# Designing a minibinder against a Paracoccus DUF6950 protein

The target is a DUF6950 domain-containing protein from Paracoccus.

Target sequence: MADRLGAFVEATASRPWDWATDNCTFWVADWALMRWGADFAARYRDRCRSEADAAALTAGGLVALVEPEIALPRKDAPAEGDIGVIEFRGRQVSAIWSGSHWLIRTPRGVAMVRARAIAIWGD

Starting binder: HPFSNLKLKKDIQYIFNEYLNIDVSEEDVKSDKLEVKKAEISKKGDLYYVIIYFSFYDDEDDEKKSYKLRLILDKNLKIKSYILILL

All structures and effects described here come from prediction, not measurement, and real binding may differ.

## Mutant 1: Leu20Gln

Leu20, in the binder's first helix, rests against target Ala111. With glutamine in its place, affinity is predicted to fall sharply relative to the parent, the best design so far.

The mutant cannot be placed reliably on the target. Glutamine probably brings a polar amide to a spot better suited to a hydrocarbon side chain.

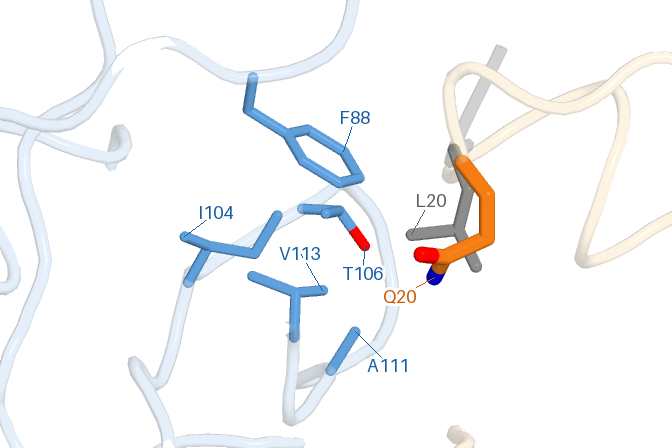
Leu20Gln laid onto the parent's pose near target Phe88, Ile104, Thr106, Ala111 and Val113, with the old side chain gray, the new one orange and target residues blue. Dashes in these pictures mark polar contacts in a single prediction; the description keeps to bonds found in a majority of the models.

## Mutant 2: Asn21Gly

Binder Asn21, in a loop, lies against target Arg89 and forms a backbone hydrogen bond with it. The glycine mutant is predicted to bind about as strongly as the parent.

Gly21 only grazes Arg89, which suggests that the lost contacts contribute little in this setting. The parent keeps asparagine.

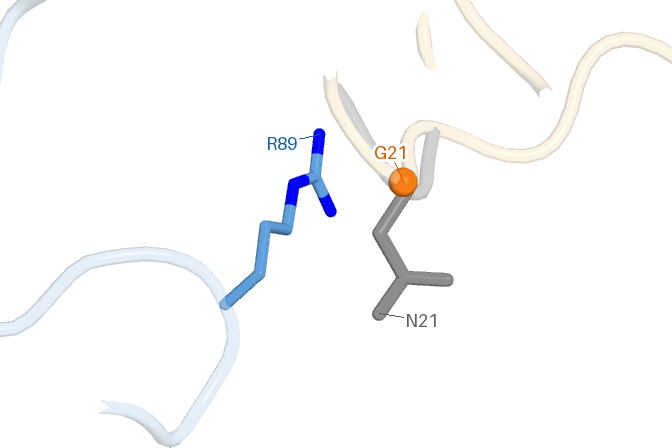
Asn21Gly beside target Arg89.

## Mutant 3: Asp58Trp

Asp58, on the binder's second strand, makes only glancing contact with target Arg89. When Asp58Trp is set against the parent, its predicted binding is far inferior.

No dependable binding geometry emerges, and so faint an original contact hardly explains the loss. The bulky indole may crowd its neighbours, or the negative charge near Arg89 may be missed.

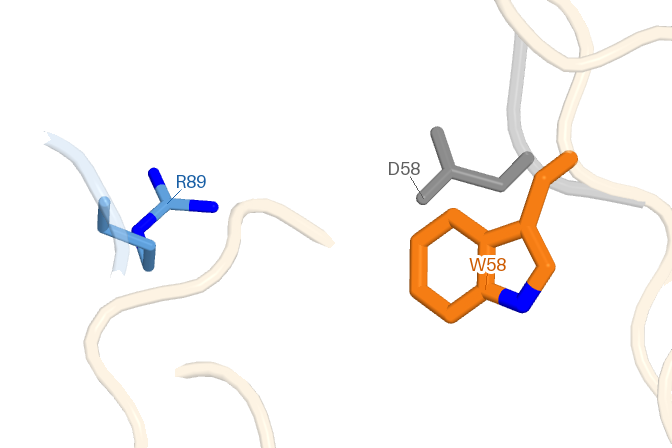
Asp58Trp beside target Arg89.

## Mutant 4: Tyr82Phe

Tyr82, on the binder's fourth strand, hydrogen-bonds to target Thr106 and lies along Arg108, Gly109 and Val110. Its backbone also pairs with those of Arg108 and Val110. Compared with the parent, Tyr82Phe is predicted to bind much more weakly.

The arrangement of the complex becomes uncertain. Phenylalanine lacks only the hydroxyl group, so the likely cause is loss of the bond to Thr106.

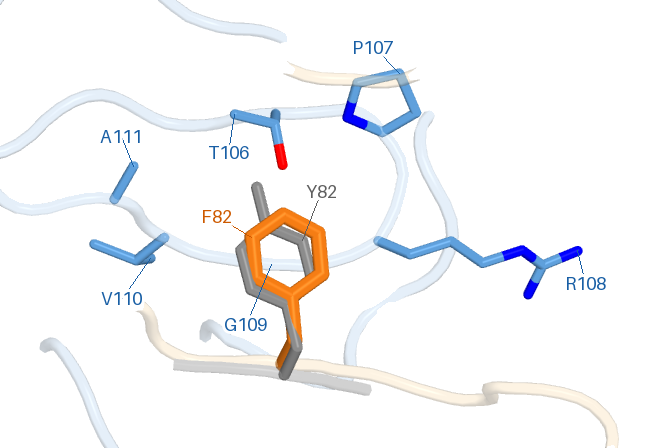
Tyr82Phe with the target segment from Thr106 to Ala111.

## Mutant 5: Arg70Lys

Arg70, on the binder's third strand, forms a salt bridge with Glu10 in a target helix. Arg70Lys is expected to improve binding.

Lysine keeps the salt bridge, so the contacts alone do not explain the gain. Its smaller charged group may fit more easily beside the glutamate. This mutant becomes the parent.

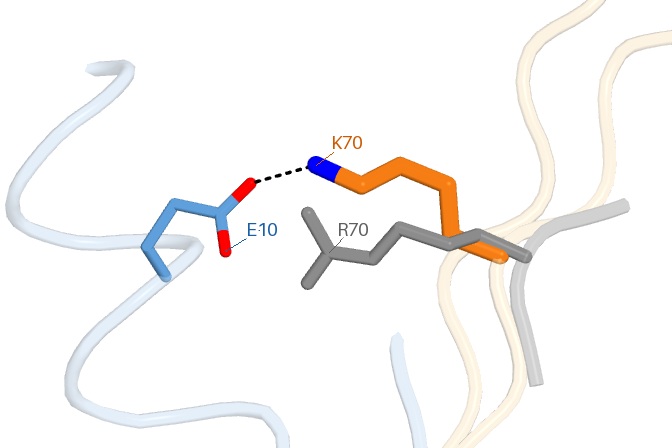
Arg70Lys beside target Glu10.

## Mutant 6: Asn21Gly

In the parent carrying Lys70, binder Asn21 only brushes target Arg89. The predicted result of substituting glycine here is worse binding.

Gly21 gains a backbone hydrogen bond to Arg89, so the contacts point the opposite way from the outcome. Glycine may make the loop more flexible and thus costlier to order on binding. Asparagine stays.

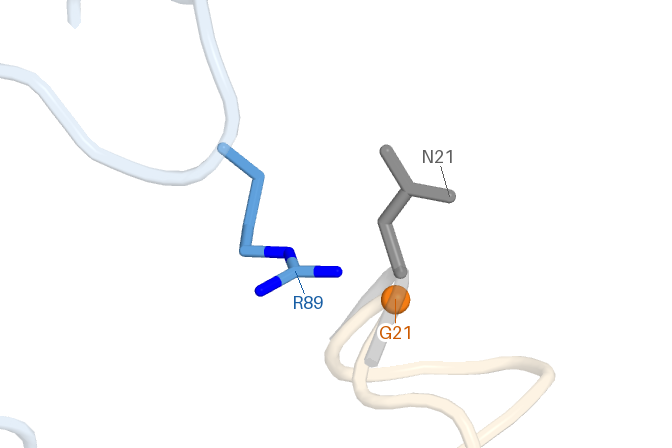
Asn21Gly in the Lys70 background, beside target Arg89.

## Mutant 7: Tyr82Phe

In the same parent, binder Tyr82 still bonds to target Thr106 and pairs with the backbone at Arg108 and Val110. If it becomes phenylalanine, predicted affinity drops steeply.

Again the binder finds no well-defined position. The same result in a second background strengthens the inference that the hydroxyl matters as well as the ring.

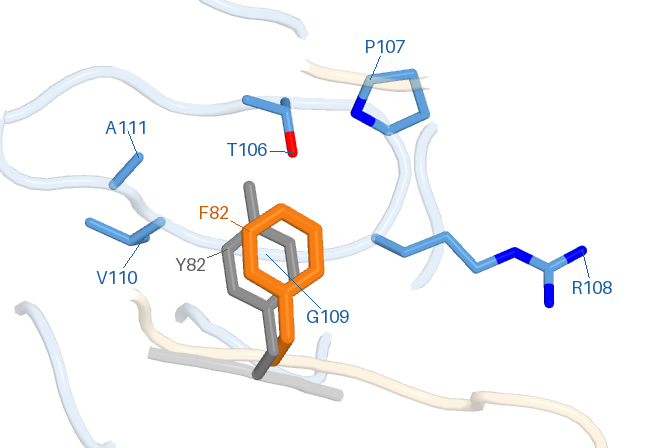
Tyr82Phe in the Lys70 background, with target residues Thr106 to Ala111.

## Mutant 8: Tyr19Trp

Tyr19, in the binder's first helix, leans on Pro107 and Arg108 in a target loop. The tryptophan mutant is predicted to bind far more weakly than the parent.

Its placement on the target is unreliable. Aromatic rings often stack well on proline and arginine, but the larger indole may not fit here, and it lacks tyrosine's hydroxyl.

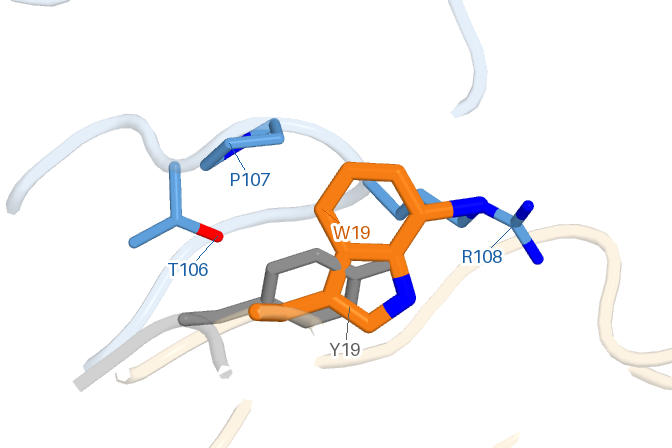
Tyr19Trp near target Thr106, Pro107 and Arg108.

## Mutant 9: Tyr19Lys

This substitution replaces the same binder ring, lying against target Pro107 and Arg108, with a flexible, positively charged chain. Set against the parent, Tyr19Lys shows greatly inferior predicted binding.

No convincing complex results. Lysine offers no flat face to the proline and may repel the arginine. Taken with the tryptophan result, this suggests that the site favors tyrosine's particular size and shape.

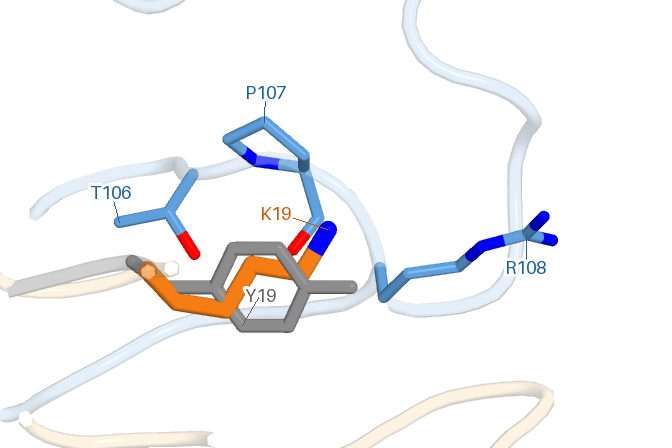
Tyr19Lys laid onto the parent's pose near target Thr106, Pro107 and Arg108.

## Mutant 10: His1Ser

His1, at the binder's amino terminus, has no persistent contact with the target. Against the parent, His1Ser comes out stronger in predicted binding.

Serine makes no lasting contact either, so the interface offers no explanation, and any effect is presumably indirect. The new parent carries Ser1 and Lys70.

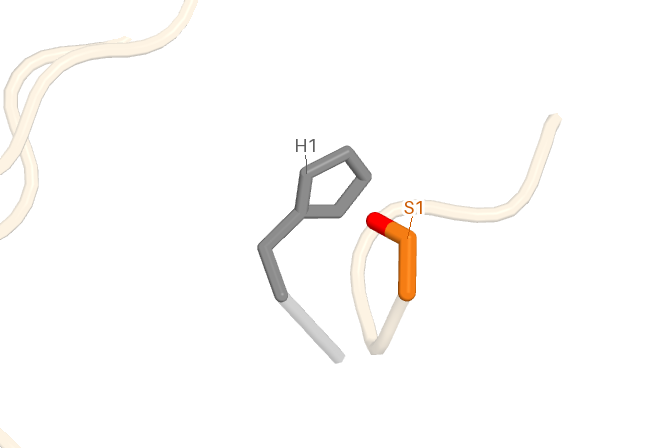
His1Ser, with no target residue close enough to be drawn.

## Mutant 11: Asn21Gly

In this parent, binder Asn21 makes a backbone hydrogen bond to target Arg89. Asn21Gly is expected to weaken binding.

Glycine preserves that bond, but two contacts disappear elsewhere: binder Leu20 with target Phe88, and binder Tyr82 with target Ala111. A looser loop might shift the nearby packing, although these losses need not be the cause. Glycine has brought no predicted gain in any of three backgrounds, and asparagine remains.

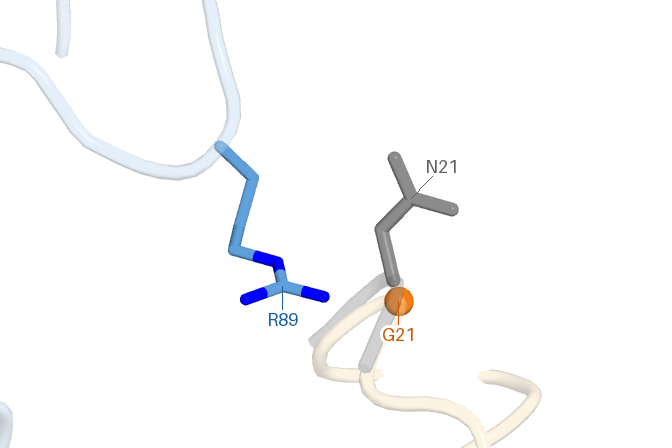
Asn21Gly in the Ser1 and Lys70 background, beside target Arg89.

## Mutant 12: Ile85Tyr

Ile85, on the binder's fourth strand, sits against target Met112. For Ile85Tyr, the computed comparison with the parent gives better binding.

Tyrosine retains the Met112 contact and adds a hydrogen bond to target Glu10. It probably helps by supplying both a nonpolar ring and a hydroxyl that reaches the carboxylate. The contacts of binder Leu20 with target Phe88 and binder Tyr82 with target Ala111 vanish here too, so losing them is compatible with a predicted gain. Tyr85 joins Ser1 and Lys70 in the parent.

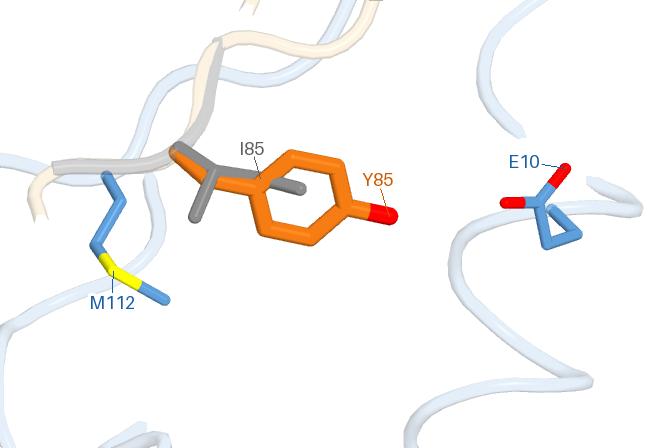
Ile85Tyr with target Glu10 and Met112.

## Mutant 13: Leu84Asp

Binder Leu84 pairs its backbone with target Val110 and Met112, as neighbouring strands do in a β-sheet, and it also contacts Ala111. With aspartate here, affinity is predicted to decrease greatly.

The binding mode is no longer clear. Aspartate is a poor strand former and would put a charge against a nonpolar surface, and either property could disrupt the pairing.

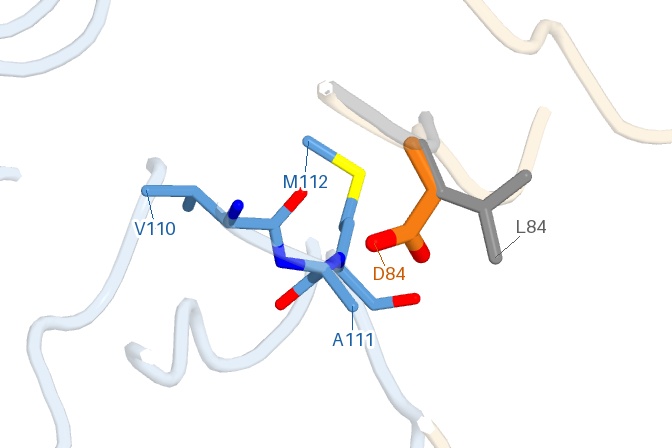
Leu84Asp laid onto the parent's pose near target Val110, Ala111 and Met112.

## Mutant 14: Tyr85Val

Binder Tyr85 hydrogen-bonds to target Glu10 and lies against Met112. The valine mutant is predicted to bind much less strongly than the parent.

Valine still touches Met112 but cannot bond to Glu10. Like the original isoleucine, it suits a strand, yet tyrosine outperforms both in the predictions, probably through its longer reach and polar tip. Tyr85 is retained.

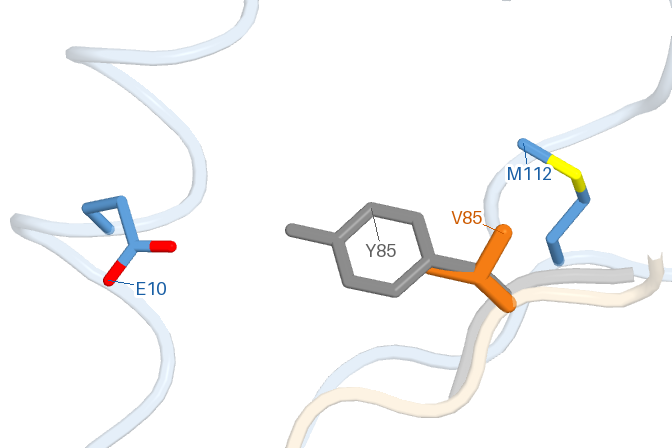
Tyr85Val with target Glu10 and Met112.

## Mutant 15: Leu20Ala

Binder Leu20 continues to contact target Ala111. When Leu20Ala is compared with the parent, its modelled binding proves far inferior.

The prediction does not settle on a trustworthy complex. Alanine is nonpolar and favors helices, so the likely defect is empty space. Together with the glutamine result, this suggests a need for both bulk and hydrophobicity.

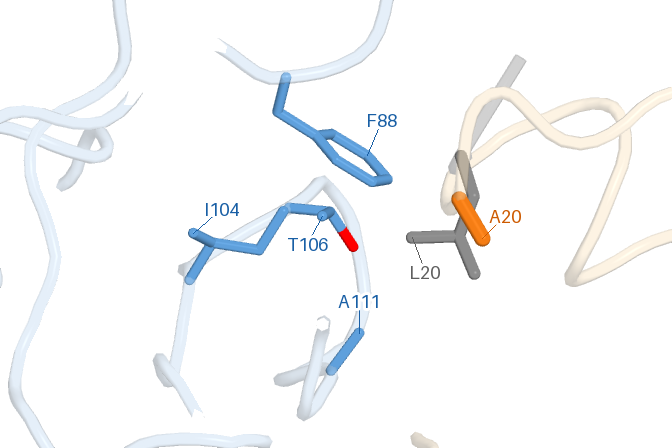
Leu20Ala laid onto the parent's pose near target Phe88, Ile104, Thr106 and Ala111.

## Mutant 16: Ser81Gly

Ser81, on the binder's fourth strand, touches target Ser14. Ser81Gly and the parent are roughly equivalent in predicted binding.

Glycine makes only faint contact with target Ser14 and Arg108, suggesting that the serine side chain adds little. The parent is unchanged.

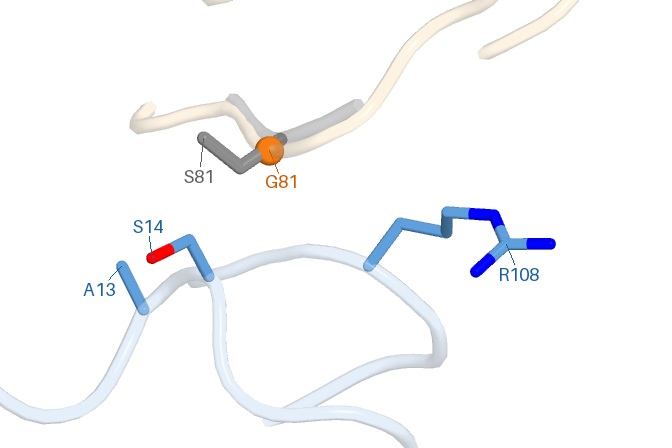
Ser81Gly near target Ala13, Ser14 and Arg108.

## What the target wants from a binder

The best design is mutant 12, which combines His1Ser, Arg70Lys and Ile85Tyr. It is predicted to bind far better than the starting design, and its interface is modelled with confidence.

Final binder: SPFSNLKLKKDIQYIFNEYLNIDVSEEDVKSDKLEVKKAEISKKGDLYYVIIYFSFYDDEDDEKKSYKLKLILDKNLKIKSYILYLL

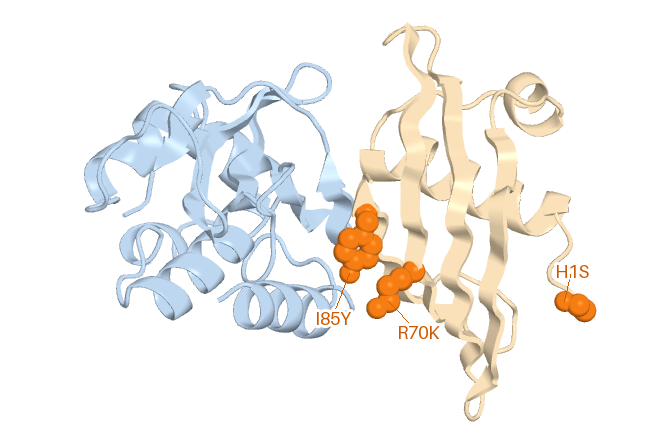
The final complex, with the target pale blue, the binder pale orange and side chains that differ from the start shown as orange spheres.

The predictions favor a binder strand that pairs with the target backbone at Arg108, Val110 and Met112. On that strand, they favor Tyr82 with its hydroxyl for target Thr106, a hydrophobic Leu84 over target Ala111, and Tyr85 spanning target Met112 and Glu10. Binder Lys70 also engages Glu10 and is preferred to arginine. In the binder's helix, Tyr19 suits target Pro107 and Arg108, while Leu20 supplies nonpolar bulk at Ala111.

Other contacts are modelled but untested by substitution. Binder Ile83 meets target Val9, Glu10 and Ala13, and binder Leu86 meets target His101 and Met112. Binder Ile22 touches target Arg89, while binder Glu60 and Glu63 form salt bridges with target Arg89 and Arg114, respectively. Binder Lys65 places a like charge near Arg114.

In the binder, the predictions disfavor removing the Tyr82 hydroxyl, shrinking Leu20 or making it polar, putting aspartate at 84 or valine at 85, and replacing Tyr19 with tryptophan or lysine. Tryptophan at 58 also fares badly, and glycine at 21 is neutral at best. Position 81 tolerates glycine, and serine is favored over histidine at position 1 for reasons the contacts do not reveal.